# Nanobody edits at the helical surface of PhoU

## The starting design

The target was the phosphate transport system regulatory protein PhoU from an unclassified Amycolatopsis, possibly a single domain of it. Every effect reported here rests on a computed assessment of a predicted complex, so neither structures nor outcomes were measured.

Target sequence: MRTATSEQLARAAADLRRLARSTAAAMERASVALAEADAALADEIVADSVRLDREREELARKAPGLRAPAVTVLATIHALTELERMSLLALAVARAVQRCYPHPVLPHELTPDFVEMGRIAVWLAELTAGTGEVRSLISIEDDLDDLRRIVADVRNRCDGTAVADVVLLSRHYERFADHAVLLGRLMKSAVPRSQATGTAA

Starting nanobody (VHH): QVKLEESGGGLVQAGGSLRLSCAASGSTFSNYTMGWFRQAPGKEREFVADIGGRNDYTYYADSVKGRFTIYRDNYKNTVYLQMNSLKPEDTAVYYCNASRRARGLNYWGQGTQVTVSS

The two are predicted to dock like this:
């Protein structure tokens, strides 16, 4: 029979995974809103951010009281901080769409680059939060490098101050991905791994 | 047009060894995750081994760890699976895979039969 401590830890891990998936979904929707100049979707993302913040804060209040090794508690608290930072970046993308309404934020020629950056950033958030296939983890550094190359290409194609906001947005994608990779490392400590059975070789 | 072509399958006695090869053409695969999957009769296709693109990290299914080794030669644009200490349960069609999943790219070979007799 599981102890009450084991059940608390399992619930906290499930909540953390749920928050990670919700955060990735927020960025996915923000990226679509940006690419399509969809202010209504941007409004939904901003409204939903309030609920996501409450859920994250609730787990943050519970985390110091978890009966778990100190490394697990600290990793959980740190993971929640990373999720907050990722949520703020997704929100910044959605707010850019709102500010530019009814006009697109992106020049037409850069839209494919942002679609691709969004795909990679969301993939990394889903994969590194422990929600993807474990075997896919071997490509994380290559995927992050791909995103960084696109960010560099956007920067090189944008000269002068007239496009500075677009360059800043591309860096939001890069920062989101950096936080997602760190989150993945923290979640290894925050989410209990199944142990091998007594027959493991 | 990307093509993957497996070779090296065949019949081998239990305890024996085989090396599978997968030659890639139509694109540079140095930054693709390359891998091997297998499908036994009446079973679903299962993962065997992956090797990363630029970082060359490897990952193996538990059932083959210590017996199988994946490696690649980017000059020849070829990935290999060295299979040692073969068992009858390793009998399957082995498929080569090349992927950049974050980019939505995924390619499969036609497969090569491996049969391990007891």

Numbering is sequential along each chain, rather than by an antibody scheme. All residues cited from 116 upward are the target's, and all lower ones are the binder's.

The nanobody sat on a largely helical, acidic surface. Framework residues F37 and F47 lay against target R135, which formed a salt bridge with D50 of CDR2, while T33 of CDR1 rested on I138. In CDR2, G53 and R54 engaged D142. In CDR3, R100 and R103 paired with D146, and R101 and A102 lay against W123.

Each round applied one edit to the parent sequence, the best design at that point. An edit was carried forward only if it was expected to enhance affinity.

## The CDR loops on the helical face

The first round, G53->L in CDR2, was expected to reduce affinity. The glycine backbone had hydrogen bonded to target D142, whereas the variant could not be placed reliably. A loop this close to the helix may have had little room for leucine.

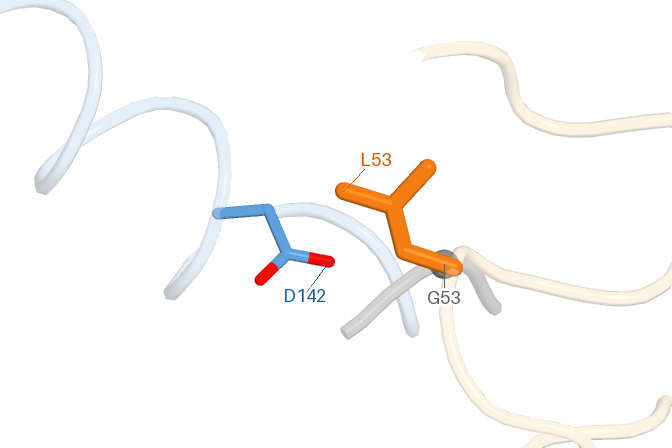
G53->L beside target D142, with the old side chain in gray, the new one in orange and target residues in blue. Dashes in these pictures mark polar contacts in a single prediction; the text counts only contacts that most of the models share.

G104->E in CDR3 was expected to reduce affinity. G104 had made no consistent contact with the target, and the variant's binding mode was uncertain, so the contacts offered no explanation.

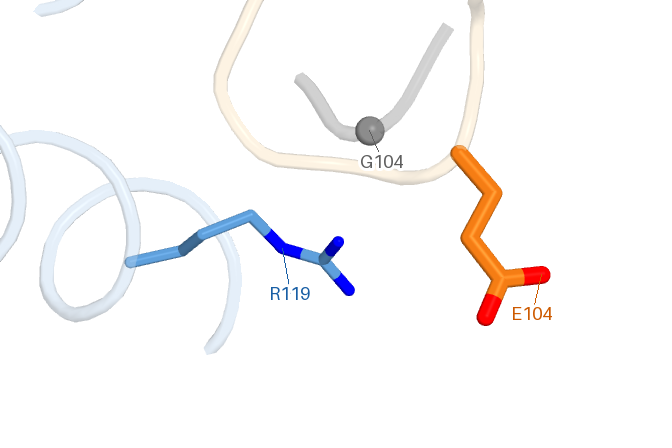
G104->E near target R119, with the variant overlaid on the parent's pose.

For I51->D in CDR2, the expectation was reduced affinity. I51 had only grazed target I138, and no dependable complex emerged with aspartate. This position usually faces the nanobody core, where a charge could have unsettled the loop.

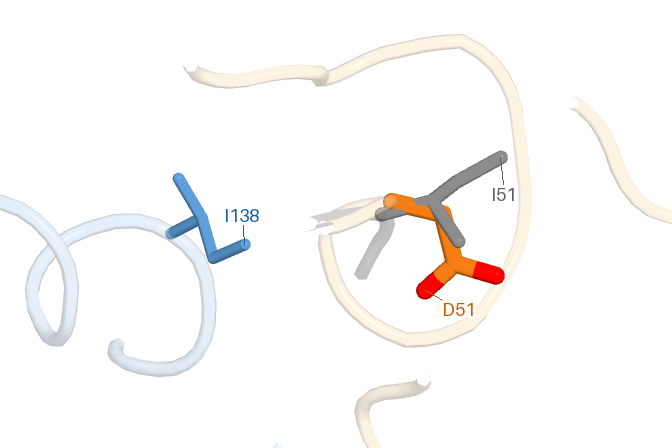
I51->D near target I138, with the variant overlaid on the parent's pose.

R100->A in CDR3 was expected to reduce affinity. Arginine had formed a salt bridge with target D146, which alanine cannot do, and the variant's placement was uncertain. A positive charge appeared useful opposite this acidic patch.

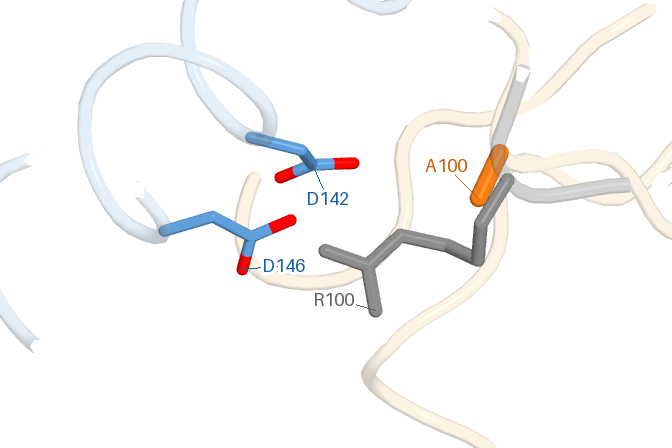
R100->A with target D142 and D146.

With T33->S in CDR1, affinity was expected to fall. Threonine had rested against target I138, while serine gave no reliable arrangement. The missing methyl group may have supplied nonpolar contact or helped orient the hydroxyl.

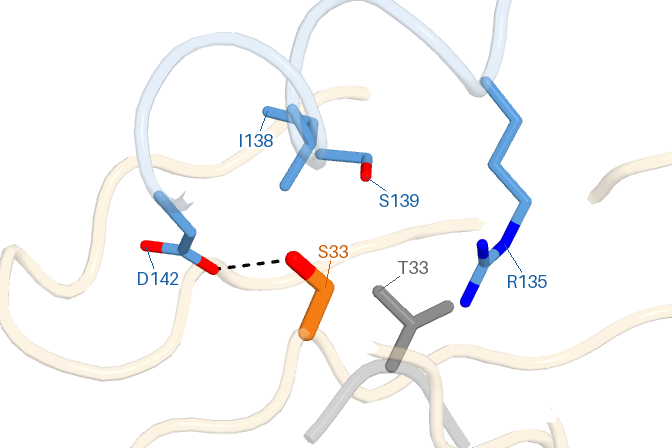
T33->S among target R135, I138, S139 and D142.

R54->G in CDR2 was expected to reduce affinity. R54 had lain against target D142, hydrogen bonded to it through the backbone and formed salt bridges with D142 and D146, although it came close to the like-charged R149. The glycine variant was not placed with confidence, plausibly because it lacked this charge pairing.

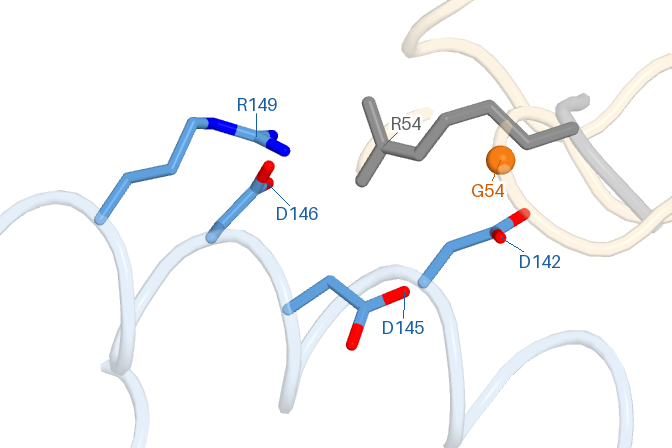
R54->G with target D142, D145, D146 and R149.

Reduced affinity was the expectation for R101->Y in CDR3. Despite the nearby positive charge of target R135, arginine had lain against W123, paired with E133 and hydrogen bonded to S136. The tyrosine variant had no well-defined binding mode. Its ring might suit W123, but it could not replace the salt bridge.

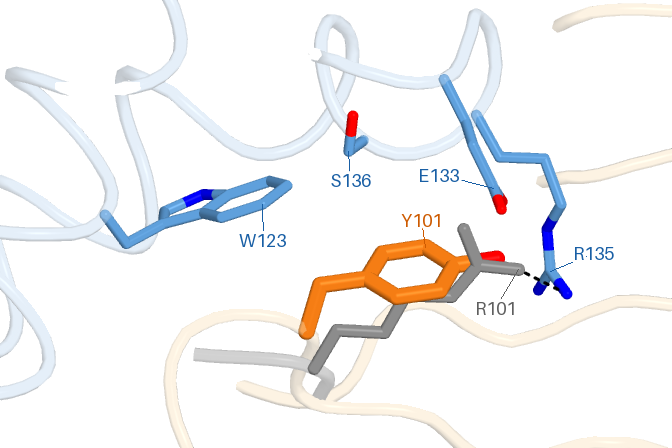
R101->Y with target W123, E133, R135 and S136.

## CDR3 beside the acidic patch

R100->K was expected to enhance affinity, and it entered the parent sequence. Lysine kept the salt bridge to target D146 that arginine had made. Together with the alanine result, this suggested that the charge mattered, although the contacts did not show why lysine was preferred.

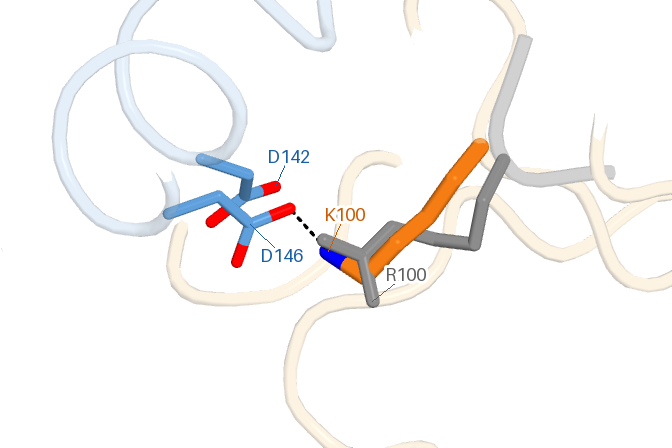
R100->K with target D142 and D146.

A102->S was expected to reduce affinity sharply. The alanine had been nestled against target I120, W123 and D143, and the serine variant could not be positioned reliably. A hydroxyl probably fitted poorly in this close, partly hydrophobic space.

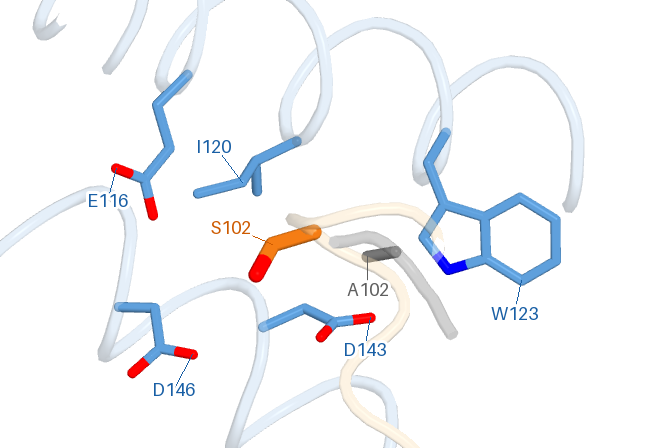
A102->S among target E116, I120, W123, D143 and D146.

## CDR2 and CDR1 around target D142

The edit R54->T was expected to reduce affinity. In the current parent sequence, R54 formed a salt bridge with target D145. Threonine lost that pairing, kept the backbone hydrogen bond to D142 and added another through its hydroxyl. Elsewhere, N31 bonded to R149, T33 bonded to D142 and Y59 met V134. As with glycine, the lost charge seemed the likeliest cost.

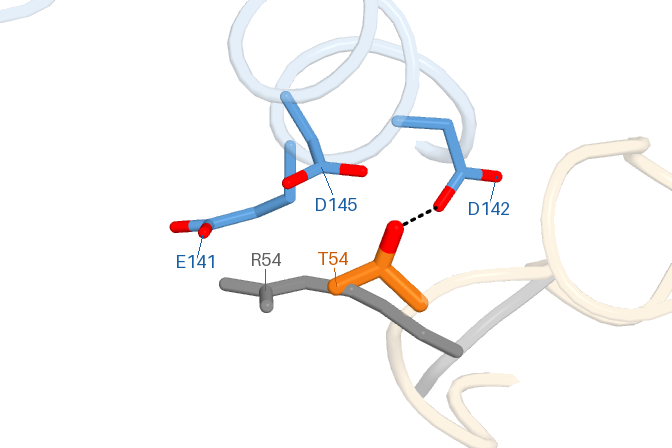
R54->T with target E141, D142 and D145.

G52->S was expected to enhance affinity greatly and was carried forward. Glycine had only brushed target I138 and D142, whereas serine sat against I138. New hydrogen bonds joined T33 to S139 and N55 to E141, although K100 came near the like-charged R149. The small side chain may have filled a gap and steadied the loop.

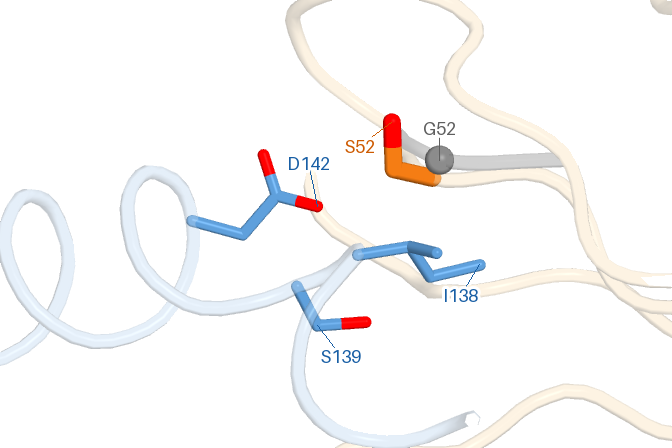
G52->S with target I138, S139 and D142.

For G53->R, a large reduction in affinity was expected. Arginine kept the backbone bond to target D142, made further contact with it and formed salt bridges with D142 and D146, while approaching R149. The pose shifted, however. T33 exchanged its bond to S139 for one to D142, Y57 met E141, S52 left I138 and R54 lost its backbone bond to D142. The new salt bridges apparently did not repay this disturbance.

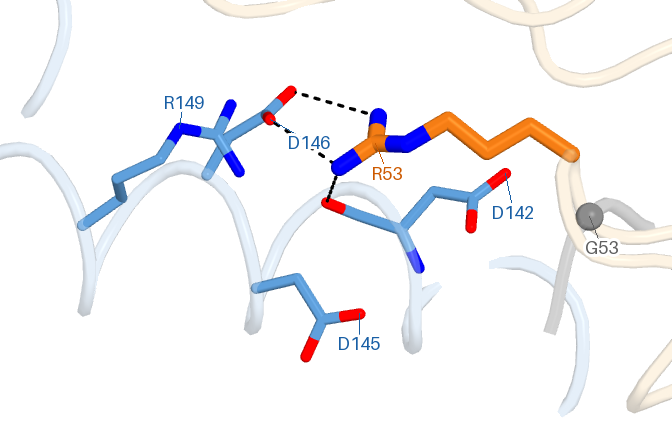
G53->R with target D142, D145, D146 and R149.

N31->H in CDR1 was expected to enhance affinity and joined the parent sequence. Asparagine had made only marginal contact with target D142, D146 and R149, while histidine lay against R149. T33 gained a hydrogen bond to D142, although N55 lost its bond to E141 and R54 came near the like-charged R148. The flat, largely neutral ring may have offered the arginine a better surface.

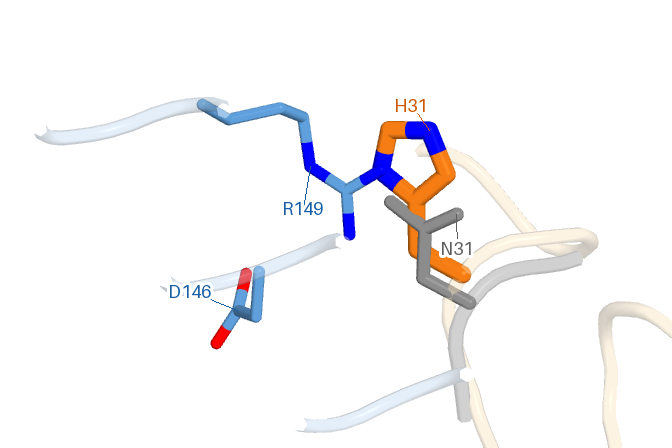
N31->H with target D146 and R149.

G53->S was expected to reduce affinity. Serine retained the backbone bond to target D142 and added a side-chain bond, and T33, D50 and R101 gained contacts with S139 or R135. R54 moved away from R148. Yet, as with arginine at this position, S52 left I138 and R54 lost its backbone bond to D142. All three replacements were consistent with a loop that needed glycine to seat closely.

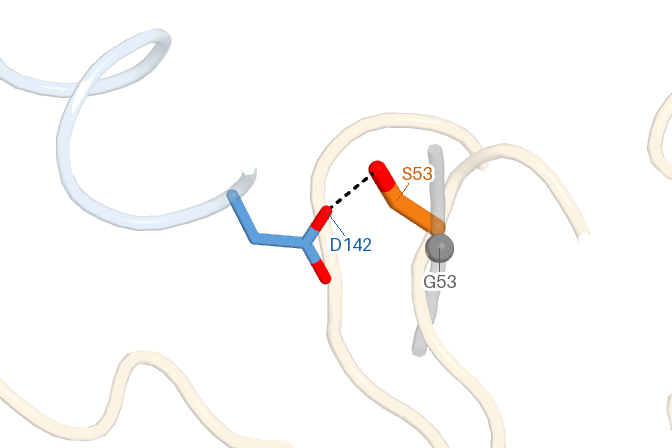
G53->S beside target D142.

## The flanks of the interface

With Y59->H in CDR2, affinity was expected to drop. Tyrosine had covered target V134, R135 and I138, which histidine scarcely reached, and the salt bridge from D50 to R135 disappeared. T33 and R101 gained contact with S139, and A102 gained a backbone bond to D143. The smaller, more polar ring probably covered this patch less well.

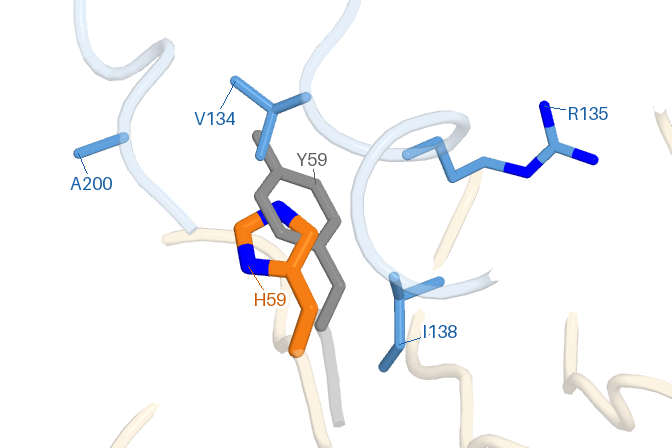
Y59->H with target V134, R135, I138 and A200.

R103->N in CDR3 was expected to reduce affinity substantially. Arginine had formed salt bridges with both target E116 and D146 while lying against I120, and asparagine made only a hydrogen bond to E116. T33 also lost its bond to D142, and R54 lost a salt bridge to E141 and came near R149 in place of R148. Spanning the two acids appeared to require both length and charge.

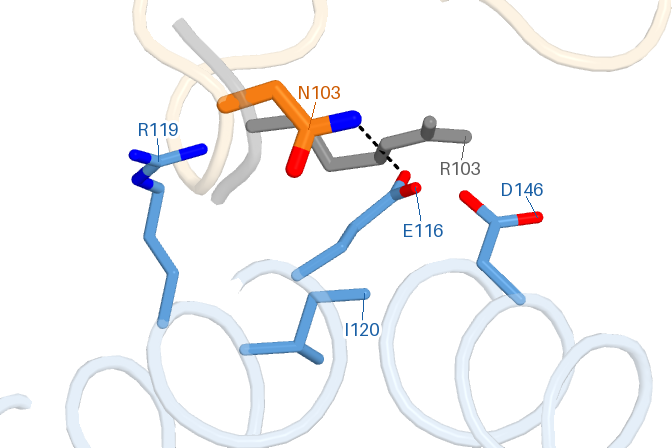
R103->N with target E116, R119, I120 and D146.

Y57->F in CDR2 was expected to leave affinity essentially unchanged, and tyrosine was kept. Both rings rested on target I138, although the bond from T33 to D142 was absent in the variant. The hydroxyl seemed to contribute little.

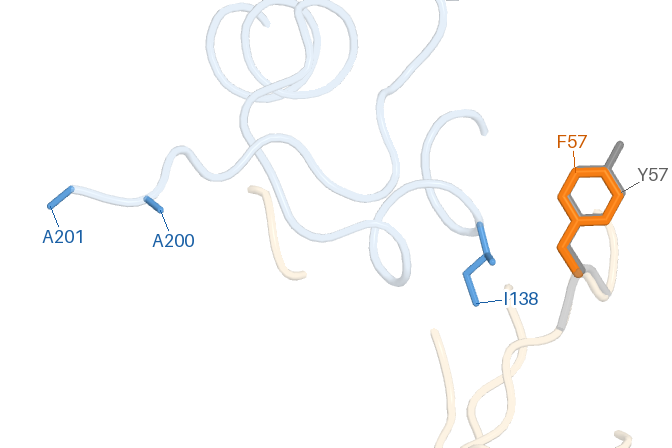
Y57->F with target I138, A200 and A201.

No appreciable change in affinity was expected from T58->R in CDR2, so threonine stayed. Either residue only skimmed target I138. N55 regained its bond to E141, while contacts of T33 with D142, R54 with E141 and Y59 with V134 were lost. The position appeared peripheral to the interface.

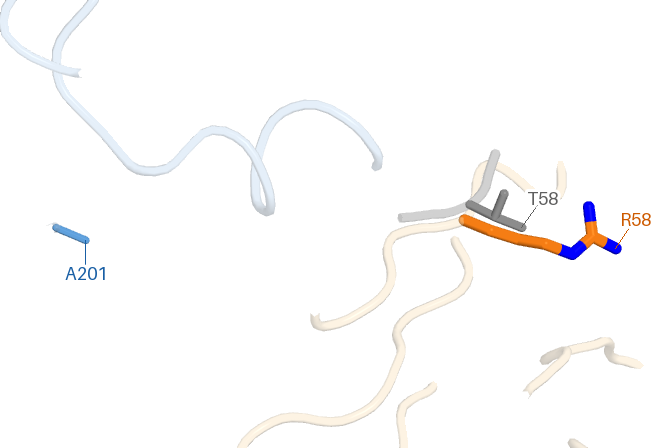
T58->R near target A201.

## The resulting complex

The best design carried N31->H + G52->S + R100->K. Its interface was modelled with confidence, and it was expected to have greatly enhanced affinity relative to the start.

Final sequence: QVKLEESGGGLVQAGGSLRLSCAASGSTFSHYTMGWFRQAPGKEREFVADISGRNDYTYYADSVKGRFTIYRDNYKNTVYLQMNSLKPEDTAVYYCNASKRARGLNYWGQGTQVTVSS

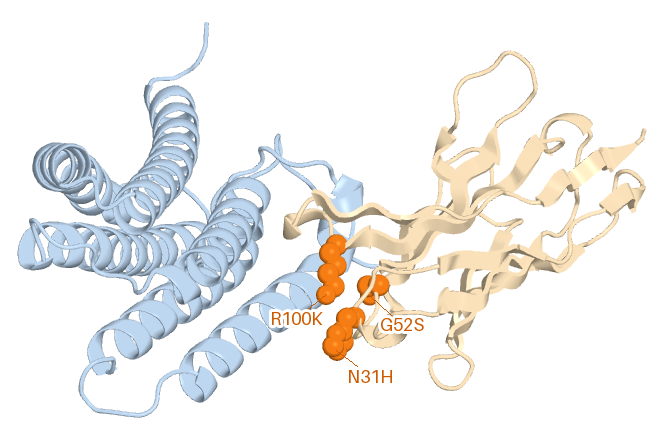
The whole final complex, with the target in pale blue, the binder in pale orange and the side chains that differ from the start as orange spheres.

## What the target wants from a binder

The predictions favored positive side chains facing the target's acids: lysine at binder position 100 for D146, arginine at 103 for E116 and D146, arginine at 54 for E141 and D145, and arginine at 101 for E133. Every neutral replacement tried at these positions was expected to reduce affinity.

They also favored a close fit. Binder S52, T33 and G53 seated the loops along target I138, S139 and D142, while A102 fitted against I120 and W123. Rings suited the flanks, with histidine at 31 against R149, tyrosine or phenylalanine at 57 against I138, and tyrosine at 59 over V134, R135 and I138. F47 and D50 also engaged R135, but were never edited.

The predictions argued against a side chain at 53, serine at 33 or 102, histidine at 59 and acidic residues at 51 or 104. Added hydrogen bonds or salt bridges were not enough when they came at the expense of the neighboring residues' fit.